Client: The target is the cold shock protein of Austwickia chelonae: MQASVHRYDEASGKAQVVTDAGEVLTVSATVVRSSGFHRLRIGQRLSLGLDESASVVRISVPGIEPRQSPAGTTPDTA

My starting binder is a nanobody, numbered sequentially along its chain: QVQLQESGGGLVQAGGSLRLSCAASGSISSLNYMGWYRQAPGKQRELLASIYSNGIINYADSVKDRFTISRDNAKNTVYLQINSLKPEDTAVYYCNSLKYVGSDKVDSYWGQGTQVTVSS

Co-folded model of the target and the binder:
Amino acid sequence: MQASVHRYDEASGKAQVVTDAGEVLTVSATVVRSSGFHRLRIGQRLSLGLDESASVVRISVPGIEPRQSPAGTTPDTA
Amino acid sequence: QVQLQESGGGLVQAGGSLRLSCAASGSISSLNYMGWYRQAPGKQRELLASIYSNGIINYADSVKDRFTISRDNAKNTVYLQINSLKPEDTAVYYCNSLKYVGSDKVDSYWGQGTQVTVSS
Repeated sequence: MQASVHRYDEASGKAQVVTDAGEVLTVSATVVRSSGFHRLRIGQRLSLGLDESASVVRISVPGIEPRQSPAGTTPDTA
Repeated sequence: QVQLQESGGGLVQAGGSLRLSCAASGSISSLNYMGWYRQAPGKQRELLASIYSNGIINYADSVKDRFTISRDNAKNTVYLQINSLKPEDTAVYYCNSLKYVGSDKVDSYWGQGTQVTVSS
């Protein structure tokens, strides 16, 4: 699933993103920190990994979305 | 509260062009996002183009060679120029804007949509 950064709050480290379906999701500071991004910029494109509760658990560079994996990762695919 | 109104849709022959408009009114001073989406019957809504106040523009790969988003800040209006139209572009076209209303809250606003019908 792909989205664009709508807001990044540097004080809290949280972000909001808008998906390609127009849905707004929150990205926790923990997920941002663990992503390897130093910061996020408004309009930046992201690939999202969601859990079964539709919470964002991973963000990455677009085009590197995990698919069902045979081993070594926790798959998070639609 | 923000109101969005799309216009410029209609019936057009394949290969034709339209310019869609999205006029914003109301409490618009904190808007920093305008997006164009479309939804065909039985399909999921899909992003076509978006523009941020910082000048960033995004396009869906499927339309990036044919569609152009632009903004007229004096009129609080965003345009989508849609060229080389194909029958598969037939859909209701929506604009969306986002307003930041708190540390963790974003309000989302949608227009009513404008129909684009492309005949073969």

Where does it sit?

Consultant: On the target's strand residues S4 to R7, K14, Q16, V18, T19, G22, V24, G43 and R45, and loop residues D20, A21 and I42. The binder's framework meets D20 to G22, CDR1 touches V18, CDR2 lies by S4 and G43, and CDR3 reaches H6, R7, K14 and Q16. All structures and binding effects here are computed, not measured. Each trial is compared with the parent, the best design so far.

Client: What does Y33E/D104R do to the binder?

Consultant: Predicted binding is greatly reduced, and no reliable pose emerges. In the parent, Y33 in CDR1 rests on the target's V18, and D104 in CDR3 forms a salt bridge with its K14. Putting charge beside valine and arginine beside lysine could both be costly.

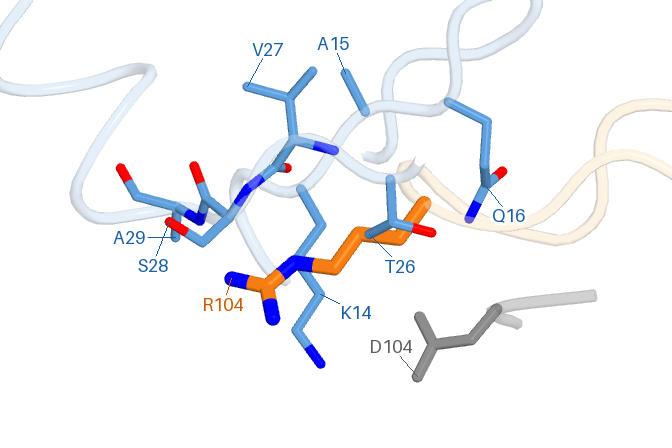
D104R overlaid on the parent's pose near target K14 and Q16, with the old side chain gray, the new one orange and target residues blue. The close-ups each come from a single predicted structure, whose polar contacts are dashed; the text follows the consensus of the predictions, so the two can differ.

Client: And N96L, in CDR3?

Consultant: It improves predicted binding and becomes the parent. N96 has no lasting target contact, whereas leucine lies against the target's G22. Glycine leaves the backbone exposed, which plausibly suits a nonpolar neighbor. The binder's Y100 also gains a hydrogen bond to the backbone of target H6.

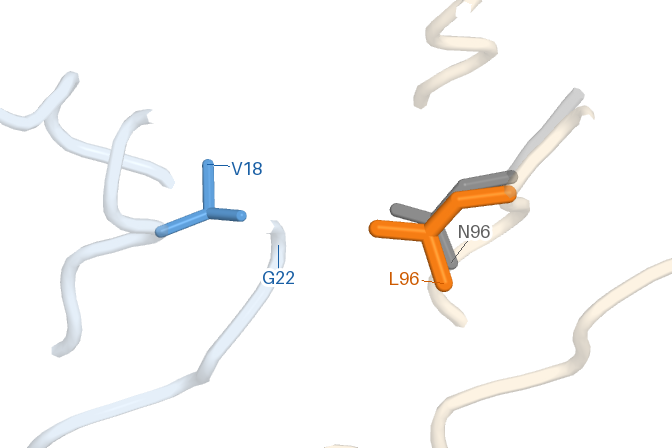
N96L with target V18 and G22.

Client: What about V101Y/D104E, both in CDR3?

Consultant: Predicted binding is improved, so both replacements carry forward. Tyrosine, like valine, only grazes the target's R7, and glutamate keeps the K14 salt bridge and the backbone hydrogen bond to Q16. Elsewhere, the binder's Y52 and Y100 gain contacts with H6, while Y52 loses its bond to V5 and L98 leaves V18. Neither replacement can be credited alone.

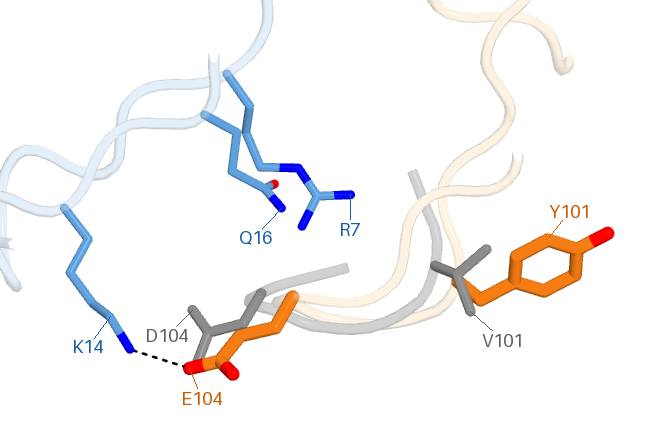
V101Y/D104E with target R7, K14 and Q16.

Client: How does S103W/K105W fare in that loop?

Consultant: Predicted binding is sharply reduced. S103's backbone hydrogen bond to the target's R7 gives way to a tryptophan spread over R7 to D9 and K14 to Q16, while W105 finds no steady contact. The binder's E104 loses both K14 and Q16, suggesting that the bulk displaces useful polar contacts.

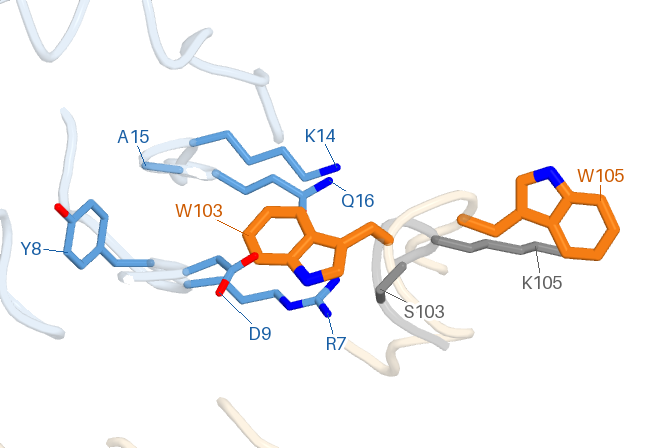
S103W/K105W with target R7 to D9 and K14 to Q16.

Client: And N58W/V106T?

Consultant: Predicted binding is essentially unchanged, and the parent stays. In CDR2, position 58 trades a hydrogen bond to the target's G43 backbone for contact with its R45. In CDR3, threonine stays against H6 as valine does, adding hydrogen bonds to R7 and Q16. Extra bonds need not bring a net gain.

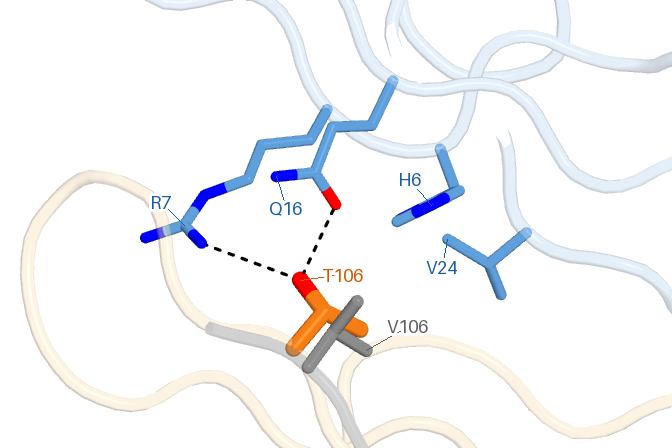
V106T with target H6, R7, Q16 and V24.

Client: What happens with L96N/S103D?

Consultant: This pair greatly reduces predicted binding. Position 96 loses the target's G22, and aspartate at 103 merely brushes R7, losing serine's backbone bond without forming a salt bridge. Undoing the leucine probably explains part of the drop.

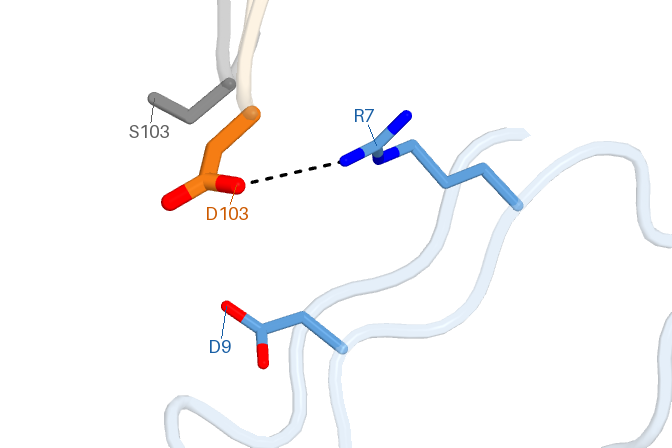
S103D with target R7 and D9.

Client: And L96N/E104D?

Consultant: Predicted binding is much reduced here too. Aspartate keeps glutamate's contacts with the target's K14 and Q16, so the visible loss is at G22. That fits leucine's earlier benefit, though the shorter acid may contribute.

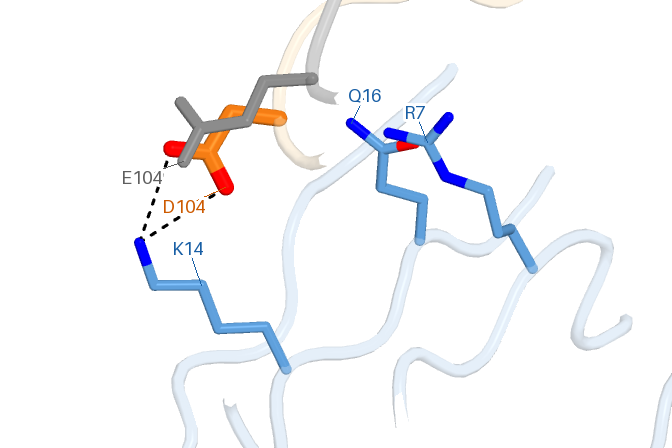
E104D with target R7, K14 and Q16.

Client: What about N58H/L98H?

Consultant: The result is greatly reduced predicted binding. H58 exchanges the G43 backbone bond for a hydrogen bond and packing with the target's R45. In CDR3, L98 lies on the target's H6 and V24; histidine keeps both, adds V18 and bonds to H6. A polar ring may suit those valines poorly, but the two effects are entangled.

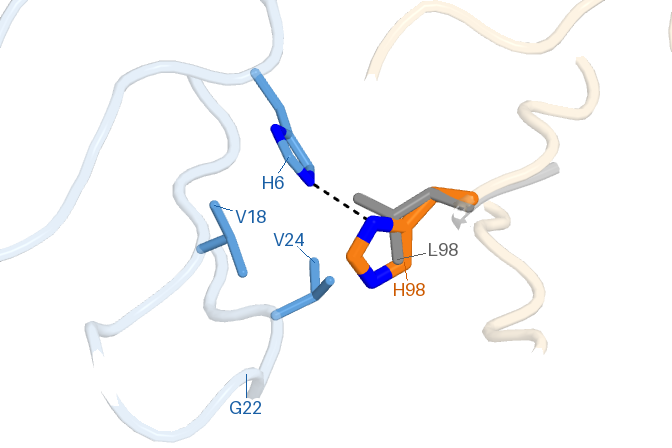
L98H with target H6, V18, G22 and V24.

Client: How about Y52N/N58Q, in CDR2?

Consultant: Predicted binding is strongly reduced. Y52 covers the target's H6, I42 and G43, whereas asparagine reaches only I42. Q58 keeps the G43 bond and adds S4 and R45, which apparently cannot make up for the missing ring.

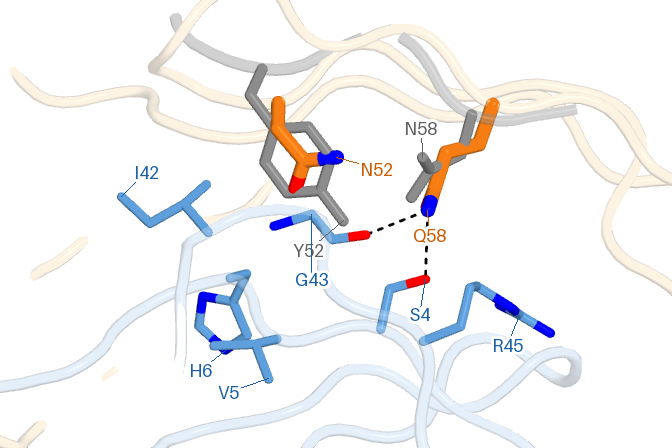
Y52N/N58Q with target S4 to H6, I42, G43 and R45.

Client: And L96Y/E104D?

Consultant: These replacements reduce predicted binding. Tyrosine keeps the target's G22, bonds to its backbone and reaches V18, while aspartate retains K14 and Q16. However, the binder's framework R45 loses its hydrogen bond to the target's A21 backbone. The larger ring may disturb that neighboring contact.

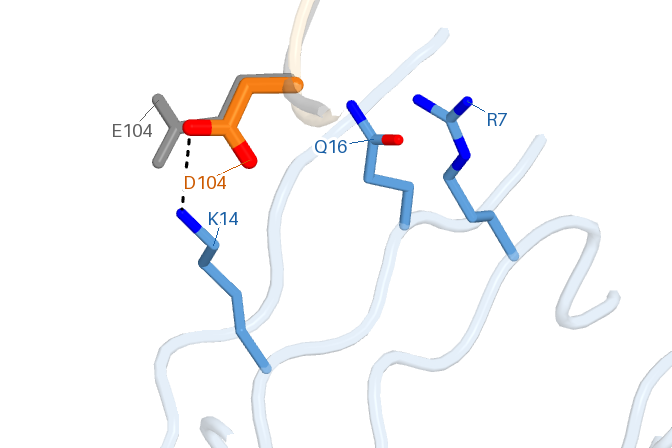
E104D beside target R7, K14 and Q16.

Client: What does Y33L/N54D give?

Consultant: Greatly reduced predicted binding. Leucine hardly reaches the target's V18, where tyrosine rests, and the binder's L96 loses G22. Position 54 in CDR2 only skims I42 with either residue. Being nonpolar may not suffice at 33, although the added charge at 54 could also matter.

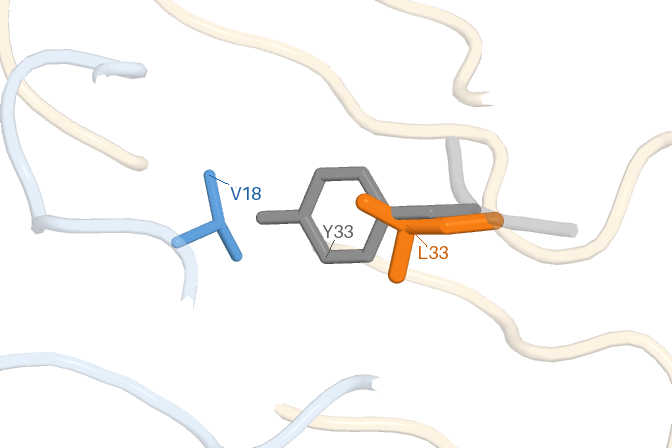
Y33L with target V18.

Client: And Y33R alone?

Consultant: Predicted binding is drastically reduced, with no trustworthy pose. This isolates position 33. Given the glutamate and leucine variants as well, I infer that the target's V18 favors a broad, uncharged ring against it.

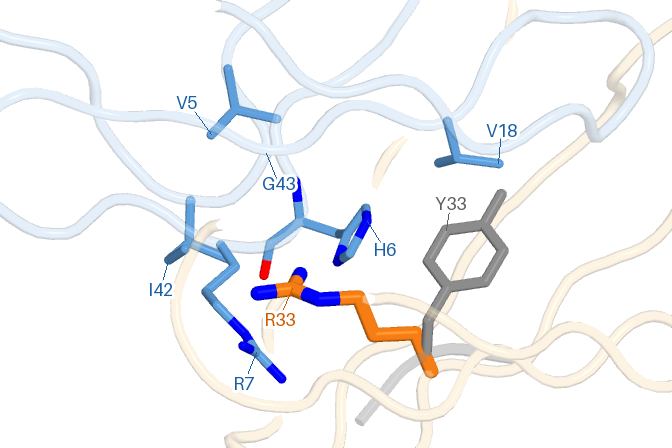
Y33R overlaid on the parent's pose near target H6, R7 and V18.

Client: What about G102N, in CDR3?

Consultant: Predicted binding is reduced. Glycine's backbone hydrogen-bonds to the target's R7, while asparagine holds no steady contact. The loop may need a shape that glycine adopts more easily.

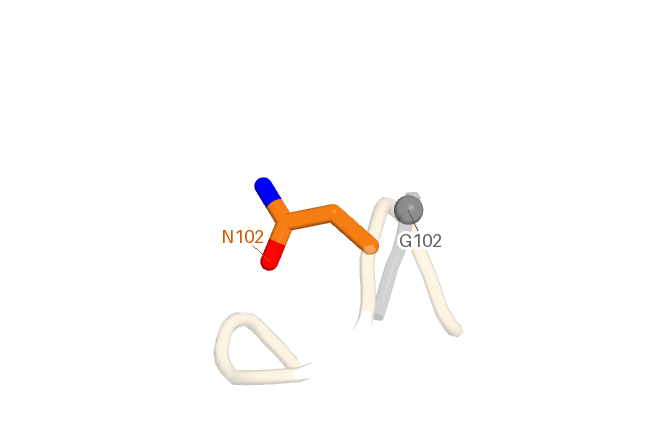
G102N, with no target residue close enough to be drawn.

Client: And L98F/V106F?

Consultant: Together they greatly reduce predicted binding. F98 adds the target's V18 to leucine's contacts, but position 106 moves from H6 to V24, and the binder's Y100 loses its bond to the H6 backbone. The rings may crowd CDR3.

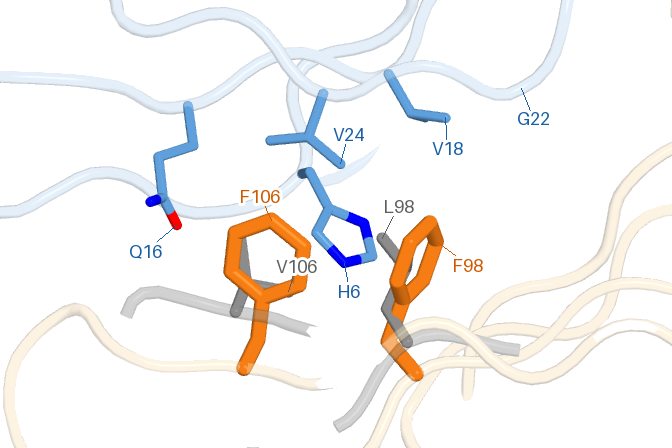
L98F/V106F with target H6, Q16, V18 and V24.

Client: How does I56L/L98F do?

Consultant: Predicted binding is again far reduced. In CDR2, leucine settles on the target's G43, which isoleucine only grazes, and F98 again adds V18. Yet the binder's Y100 loses the H6 backbone bond, V106 leaves H6, and its R45 releases A21. That points toward excess bulk at 98, though F98 is never tested alone.

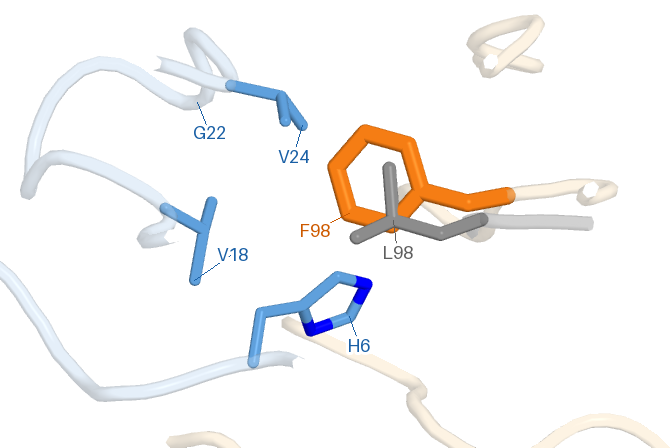
L98F with target H6, V18, G22 and V24.

Client: And Y52F/N58L?

Consultant: Predicted binding is improved, making this the parent. Phenylalanine keeps tyrosine's contacts with the target's H6, I42 and G43, and adds S4 and V5. L58 gives up the G43 hydrogen bond to lie against G43 and R45. Nonpolar packing seems to suit this patch, though the credit cannot be divided.

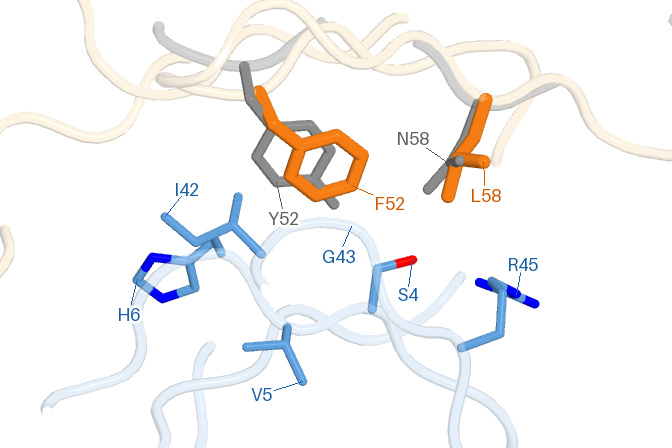
Y52F/N58L with target S4 to H6, I42, G43 and R45, the old binder overlaid on the new pose.

Client: Which design is best overall?

Consultant: That one, carrying Y52F/N58L/N96L/V101Y/D104E. Its modelled interface is confident, and its predicted binding is greatly improved over the start: QVQLQESGGGLVQAGGSLRLSCAASGSISSLNYMGWYRQAPGKQRELLASIFSNGIILYADSVKDRFTISRDNAKNTVYLQINSLKPEDTAVYYCLSLKYYGSEKVDSYWGQGTQVTVSS

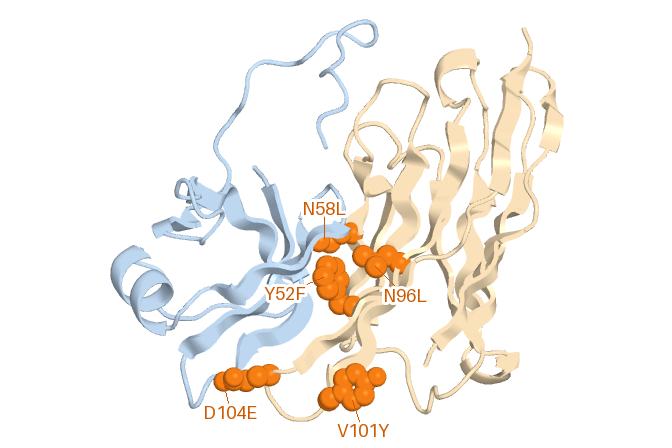
The final complex, target pale blue and binder pale orange, with side chains that differ from the start as orange spheres.

Client: So what does this target want from a binder?

Consultant: The predictions favor nonpolar coverage with polar anchors. Single replacements support Y33 on the target's V18, L96 on G22, and G102 beside R7. Paired ones suggest an aromatic ring at 52 over S4 to H6, I42 and G43, leucine at 58 and 98, and an acid at 104 facing K14. The favored designs also keep Y100 on H6 and R7, and the framework's Y37, R45, L47 and W110 against the target's D20 to G22.

The predictions disfavor charge at 33 and, less certainly, a small polar residue at 52, histidine or phenylalanine at 98, and bulky rings at 103 and 105. Added contacts are a poor guide when they displace existing ones.